The target is the universal stress protein UspA from Alphaproteobacteria.

Target sequence: MYHHILISTDGSETAAKGLDHGLTLAKTLGAKVTIVTVTEAFPIYAAAAGGAWVAPIEVSGGFEESQKELADGILRTAKEAADKIGVVAEVLHIPNAQPAEAIVETAKVRDCSLICMSSHGRRGLGRLLLGSQTAEVLAHSPVPVLVVR

Starting binder sequence: SVKLMKFEDLSEELQEEVRALRKLLKERGVAVIFVKKEGGKTYVFIFDKYGNIEVRVYDENGNLIAVMYQ

Folding the sequences together gives this model.
Amino acid sequence: MYHHILISTDGSETAAKGLDHGLTLAKTLGAKVTIVTVTEAFPIYAAAAGGAWVAPIEVSGGFEESQKELADGILRTAKEAADKIGVVAEVLHIPNAQPAEAIVETAKVRDCSLICMSSHGRRGLGRLLLGSQTAEVLAHSPVPVLVVR
Amino acid sequence: SVKLMKFEDLSEELQEEVRALRKLLKERGVAVIFVKKEGGKTYVFIFDKYGNIEVRVYDENGNLIAVMYQ
Repeated sequence: MYHHILISTDGSETAAKGLDHGLTLAKTLGAKVTIVTVTEAFPIYAAAAGGAWVAPIEVSGGFEESQKELADGILRTAKEAADKIGVVAEVLHIPNAQPAEAIVETAKVRDCSLICMSSHGRRGLGRLLLGSQTAEVLAHSPVPVLVVR
Repeated sequence: SVKLMKFEDLSEELQEEVRALRKLLKERGVAVIFVKKEGGKTYVFIFDKYGNIEVRVYDENGNLIAVMYQ
């Protein structure tokens, strides 16, 4: 059924629910797991709007280092969760990228058969109101997507 | 017009996937949305924490063409 599950996480409490359910599913199915976290590019427009401007190279370098530290912490916690439940998982940080695009591409490159992610949606039935990144993954995913609420 | 479909109208593969997911999710008491594309259609399975399922089927243009409740 599913041999390789891609689980995306941003380290939030909402994402922790998706991670827990994705790992539980993987355990039940005997699937291997790739746990991915994506960190975005530095928001240069937001920095300029603050009335102070620093050289992009200096700000960009420090930003990437802090994002790597954040991502490493997120992935360490996720790997510990996988180990506790007895699931074989690799962890992957994709820096300086758009989350949905990175998630879809990772699923292709790693030959994943399912993407598991959390939802920030506020409505149940009408049009499914999902976060923009979740909606983008659903639009472009080459594999089924499980969205944990 | 939106058609009311039956569970057996799903492909055999989808029926097996949904049965397995329903069992697992009901045991956990978790509400999830499972989305799978098949045959040019997008199937949206909405599981509640009690194991009840709503299905919505969309064509290639995003139009709702079928629903099911189980």

All structures and binding effects described here are computed predictions, not laboratory measurements.

## Mutant 1: V32A

If V32A is made, the binder is predicted to bind far worse. In the starting design, our first parent sequence, V32 sits on strand 1 against target L146 and V148. With alanine, the binder cannot be placed reliably on the target, perhaps because this parent cannot spare the hydrophobic contact.

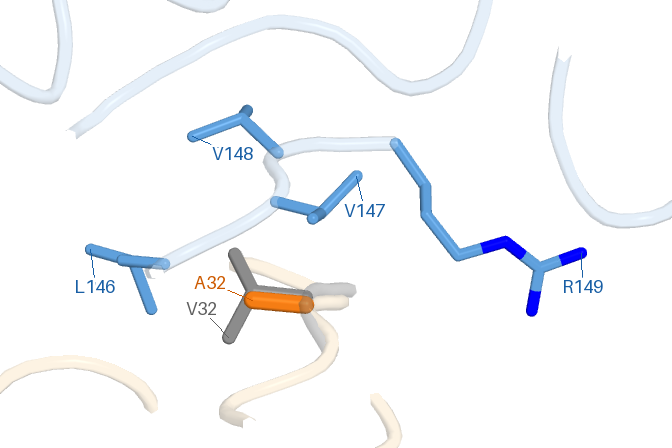
Binder mutation V32A, with the old side chain in gray, the new one in orange, and target L146, V147, V148 and R149 in blue. The close-ups each come from a single predicted structure, whose polar contacts are dashed; a bond that most other predictions lack is treated as absent in the text.

## Mutant 2: A31T

Taken on its own, A31T appears to strongly disfavor predicted binding. Binder A31, in the loop before strand 1, makes a backbone hydrogen bond with the backbone of target R149. The mutant has no dependable bound arrangement, so we can only infer that threonine's branched side chain disturbs this pairing.

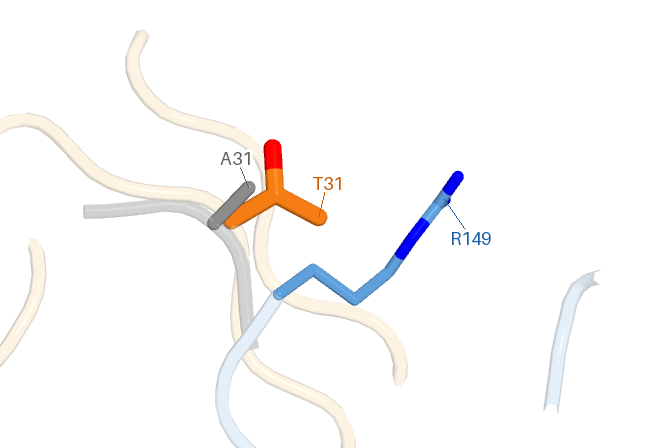
Binder mutation A31T beside target R149.

## Mutant 3: A31V and R56Y

Changes: A31V and R56Y. Predicted effect on the binder's hold: far looser. In the parent sequence, A31 pairs with target R149, and R56 on strand 3 hydrogen-bonds to the backbone of target L125. The mutant yields no trustworthy complex. Branching at position 31 may again be the trouble, but the two mutations cannot be separated here.

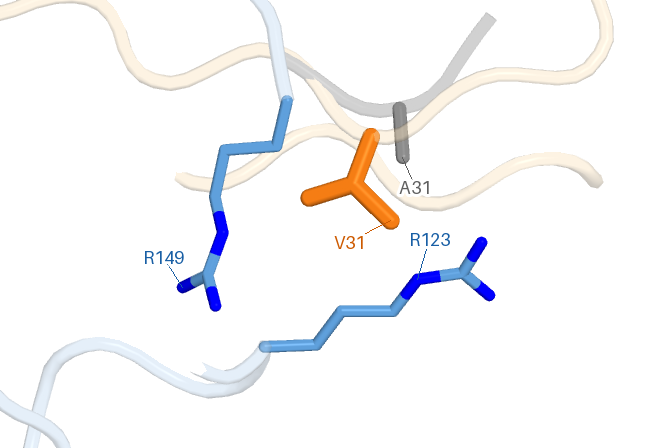
Binder mutation A31V with target R123 and R149.

## Mutant 4: K37R

With K37R, the binder is expected to bind worse. Binder K37, on strand 1, hydrogen-bonds to the backbone of target L138 and A139. Arginine keeps the charge, yet the binder's placement becomes uncertain. Its broad, flat tip may suit that backbone less well than lysine's compact amino group.

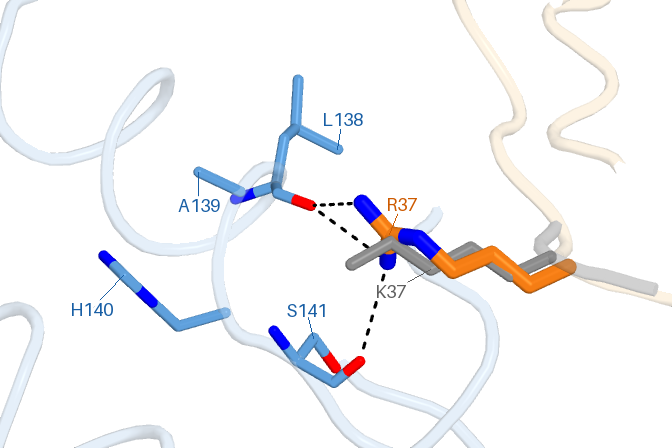
Binder mutation K37R near target L138, A139, H140 and S141.

## Mutant 5: V35H

By itself, V35H appears to weaken modelled binding greatly. Binder V35 rests against target L138 while pairing strand 1 with the backbone of target V145. No convincing complex emerges with histidine, whose larger, polar ring probably fits this hydrophobic spot poorly.

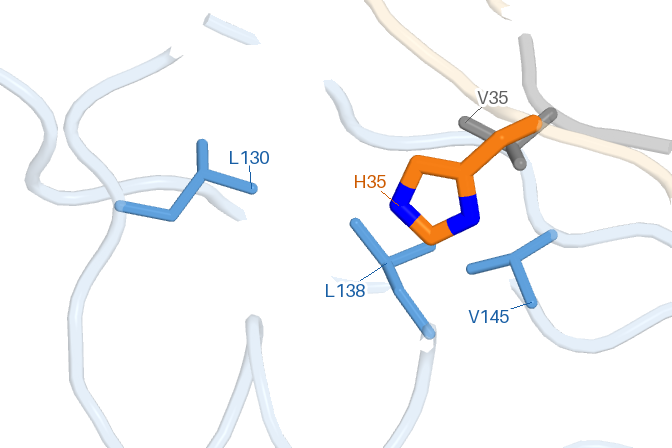
Binder mutation V35H, overlaid on the parent's pose, with target L130, L138 and V145.

## Mutant 6: V30I and F34W

Changes: V30I and F34W. Computed effect on the hold: much looser. The binder's loop residue V30 touches target H21, and F34 on strand 1 lies against target Y2, P144 and L146. With both enlarged, the binder finds no reliable position. Crowding is plausible, though either mutation could be responsible.

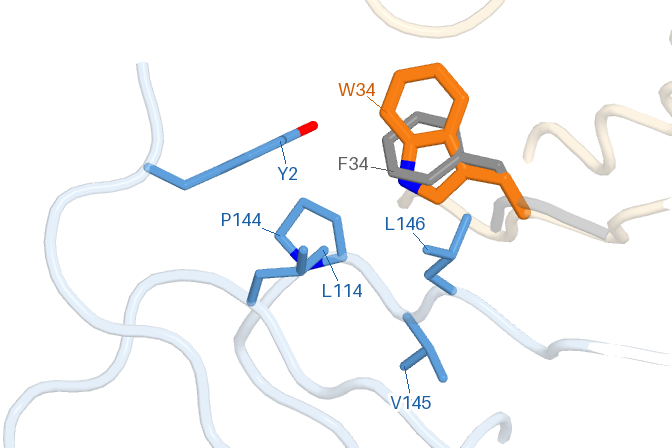
Binder mutation F34W, overlaid on the parent's pose, with target Y2, L114, P144, V145 and L146.

## Mutant 7: I33V

If I33V is made, predicted binding is far worse. Binder I33, on strand 1, contacts target L128 and R149 and pairs with the backbone of target V147. Valine is only one carbon smaller, yet the bound arrangement becomes uncertain, suggesting that side-chain reach matters here.

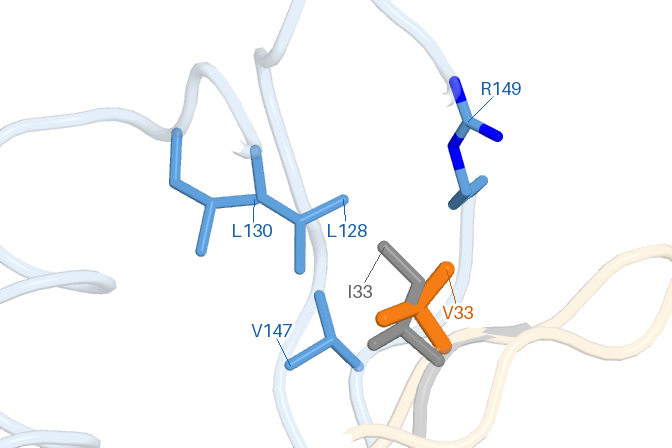
Binder mutation I33V, overlaid on the parent's pose, with target L128, L130, V147 and R149.

## Mutant 8: F34M

Taken alone, F34M appears to strongly disfavor computed binding. The binder gives up the ring that meets target Y2, P144 and L146, and no longer docks convincingly. Methionine is hydrophobic too, but its flexible chain probably cannot replace a flat aromatic face. The starting design remains the parent sequence.

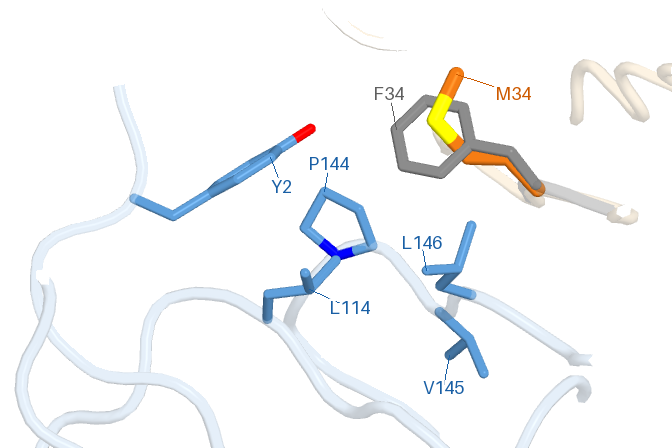
Binder mutation F34M, overlaid on the parent's pose, with target Y2, L114, P144, V145 and L146.

## Mutant 9: E54N

Change: E54N. Predicted effect on the hold: tighter. Binder position 54, on strand 3, makes no lasting contact with the target as either glutamate or asparagine. The mutation removes a negative charge, but the contacts do not explain the gain. E54N joins the parent sequence.

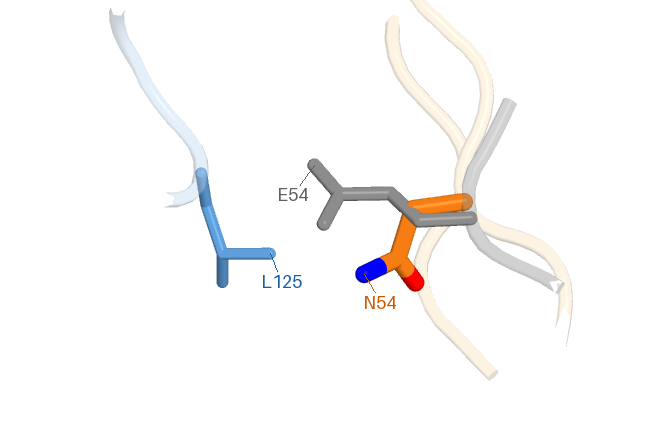
Binder mutation E54N with target L125.

## Mutant 10: A20F and V32A

If A20F and V32A are made together, the binder is predicted to bind better. On binder helix 1, A20 touches only target M1, whereas F20 also reaches target L25, T28 and L29. Binder L24 picks up contact with target L25 as well. Meanwhile, V32's packing against target L146 and V148 gives way to an alanine that only grazes target residues 146 to 149.

The new ring may cover enough hydrophobic surface to offset that loss. However, A20F is not tested alone, and V32A alone was tested on a different parent, so the gain belongs to the pair. Both are carried forward.

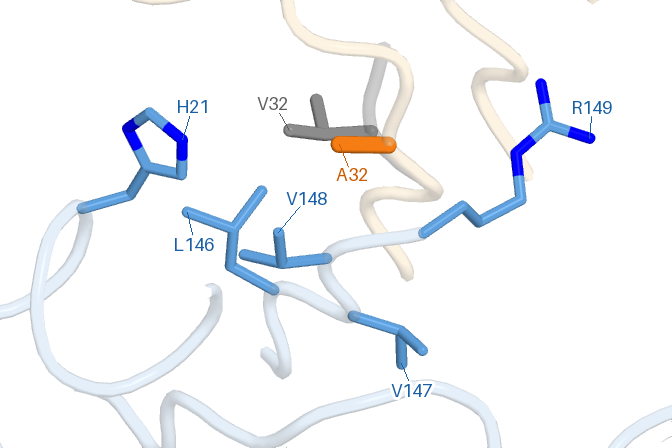
Binder mutation V32A with target H21, L146, V147, V148 and R149.

## Mutant 11: F47D

On its own, F47D appears to be very unfavorable for predicted binding. Binder F47, on strand 2, has no persistent target contact, yet aspartate there leaves no credible complex. Interface contacts offer no explanation. One possibility is that replacing a hydrophobic ring with a charge destabilizes the binder's own fold.

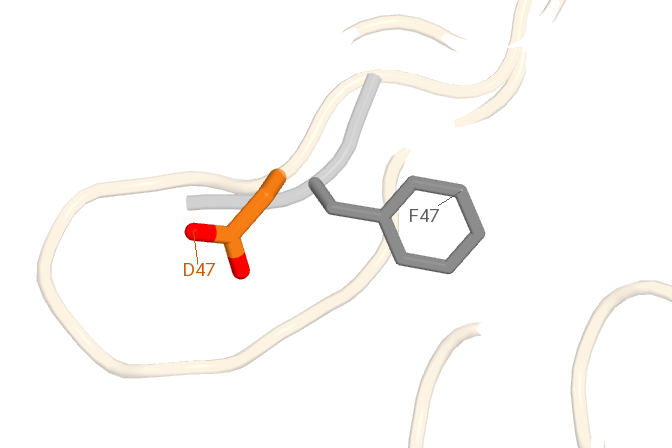
Binder mutation F47D, with no target residue close enough to draw.

## Mutant 12: L21V

Change: L21V. Modelled effect on the hold: far looser. Binder L21, on helix 1, only brushes target Y2, L25 and L146, and valine no longer reaches L25. In addition, binder F20 loses target T28, and binder F34 loses target Y2. Leucine may therefore help position both rings, despite touching the target so lightly itself.

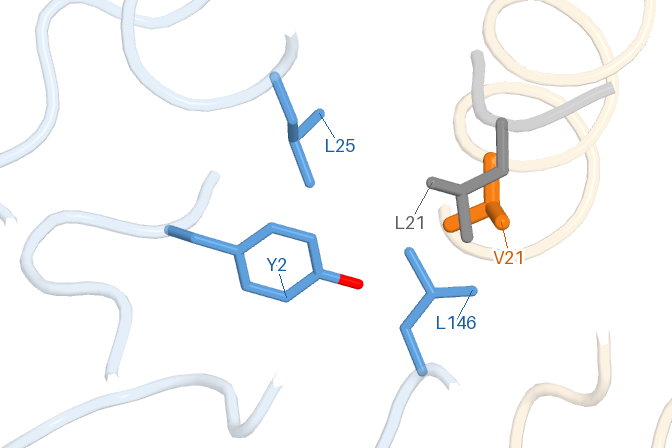
Binder mutation L21V near target Y2, L25 and L146.

## Mutant 13: L24F

With L24F, the binder is expected to bind better. Leucine at this helix 1 position contacts target L25, while phenylalanine covers both T24 and L25. The broader ring plausibly fits more snugly against the target helix. L24F enters the parent sequence.

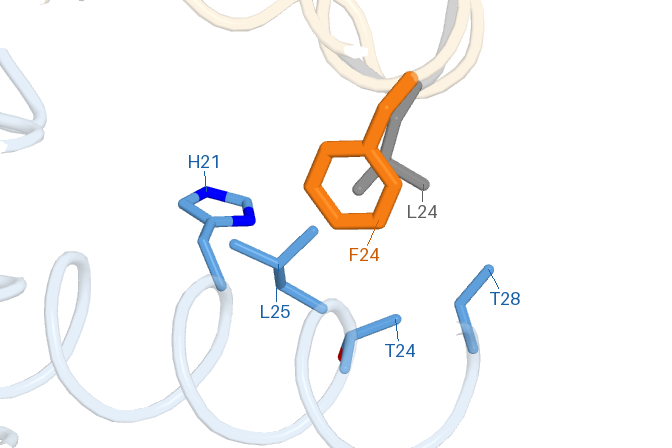
Binder mutation L24F with target H21, T24, L25 and T28.

## Mutant 14: F24W

Taken on its own, F24W appears to disfavor predicted binding. Tryptophan keeps the contacts with target T24 and L25, adds H21 and hydrogen-bonds to T28. These additions do not explain the decline, though the bulkier ring may be awkward to accommodate. Extra contacts need not make a better design, and the parent keeps F24.

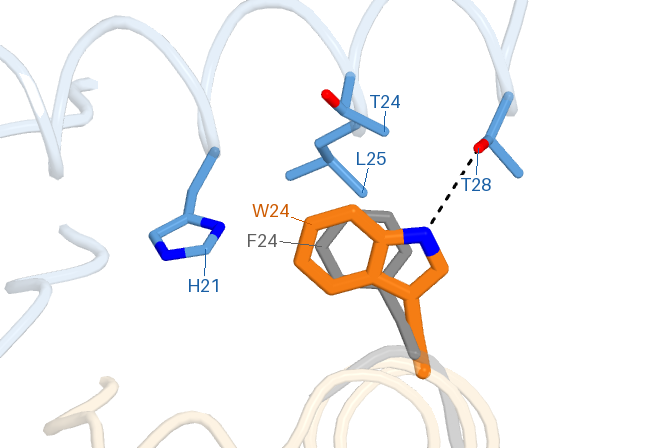
Binder mutation F24W with target H21, T24, L25 and T28.

## Mutant 15: G39D

Change: G39D. Computed effect on the hold: tighter. Neither residue at this binder loop position touches the target consistently, so contacts leave the result unexplained. Aspartate might restrain the loop or contribute a useful charge. G39D is added to the parent sequence.

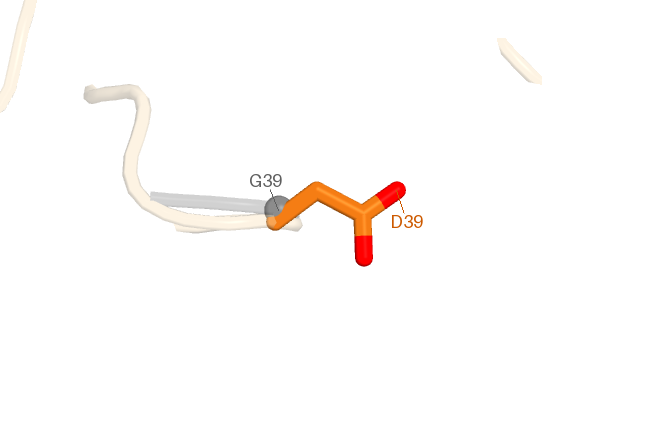
Binder mutation G39D, with no target residue near enough to show.

## Mutant 16: I33Q

If I33Q is made, the binder is predicted to bind about equally well. The backbone hydrogen bond to target V147 persists, side-chain contact shifts from target R149 to L128, and binder A32 now meets target V148. Compared with I33V, this suggests that reach matters more than hydrophobicity, although the two mutants have different parents. The parent keeps I33.

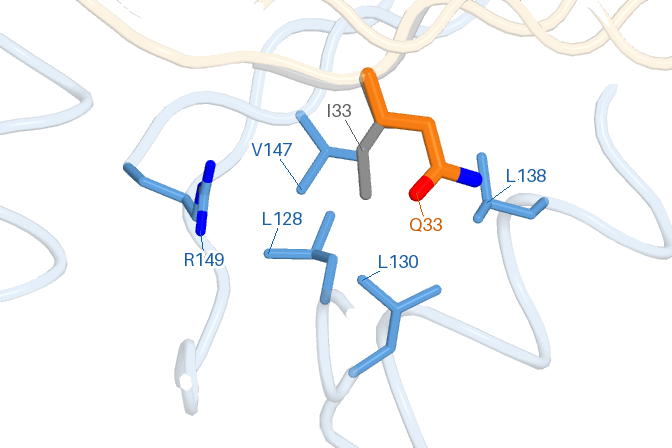
Binder mutation I33Q with target L128, L130, L138, V147 and R149.

## Mutant 17: F24M

By itself, F24M appears to weaken modelled binding. Methionine retains target T24 and L25 and adds H21. Target H21 also gains contact with binder L25 while losing binder V30. A flexible chain may support this part of the interface less well than phenylalanine's rigid ring, and F24 stays.

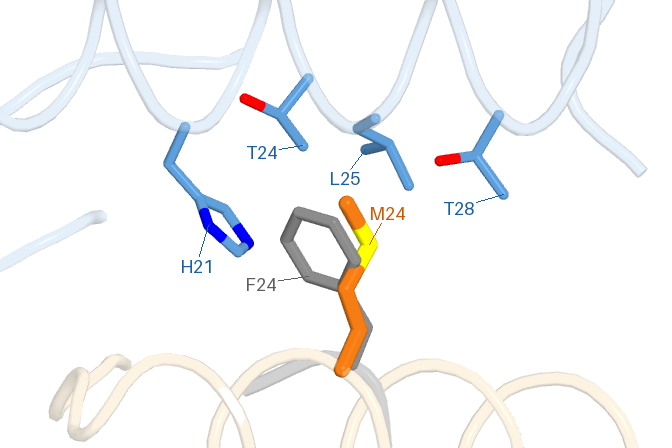
Binder mutation F24M with target H21, T24, L25 and T28.

## The final design

The best design overall is mutant 15, which carries A20F, L24F, V32A, G39D and E54N. It is predicted to bind far better than the starting design, and its interface is modelled with confidence.

Final binder sequence: SVKLMKFEDLSEELQEEVRFLRKFLKERGVAAIFVKKEDGKTYVFIFDKYGNINVRVYDENGNLIAVMYQ

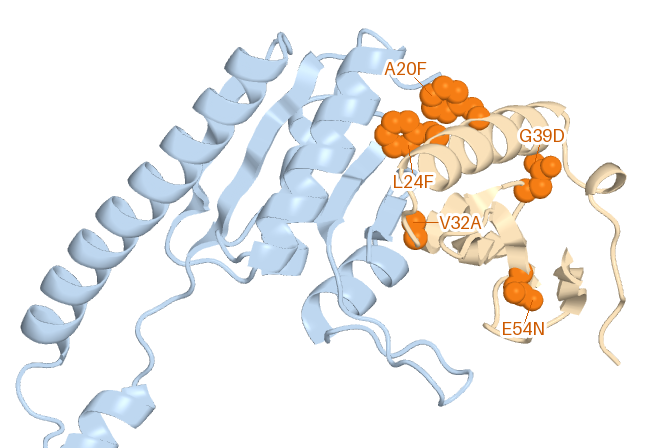
The whole final complex, with the target in pale blue, the binder in pale orange and side chains that differ from the start as orange spheres.

## What this target wants from a binder

The predictions favor a binder strand and adjoining loop that pair backbone to backbone with the target, joining binder positions 31, 33 and 35 to target R149, V147 and V145. Along this binder stretch they prefer a small alanine at 31, isoleucine or glutamine at 33, phenylalanine at 34, a compact hydrophobic valine at 35 and lysine at 37.

On binder helix 1, they favor phenylalanines at 20 and 24, which together cover target M1, T24, L25, T28 and L29, with leucine retained at 21. Binder F20 is supported only in combination with A32. Away from direct contact, binder N54, D39 and F47 are preferred.

The predictions argue against threonine at binder position 31, valine at 21 or 33, tryptophan or methionine at 24, methionine at 34, histidine at 35, arginine at 37 and aspartate at 47. They also disfavor the pairs A31V with R56Y and V30I with F34W, and shrinking V32 without other changes.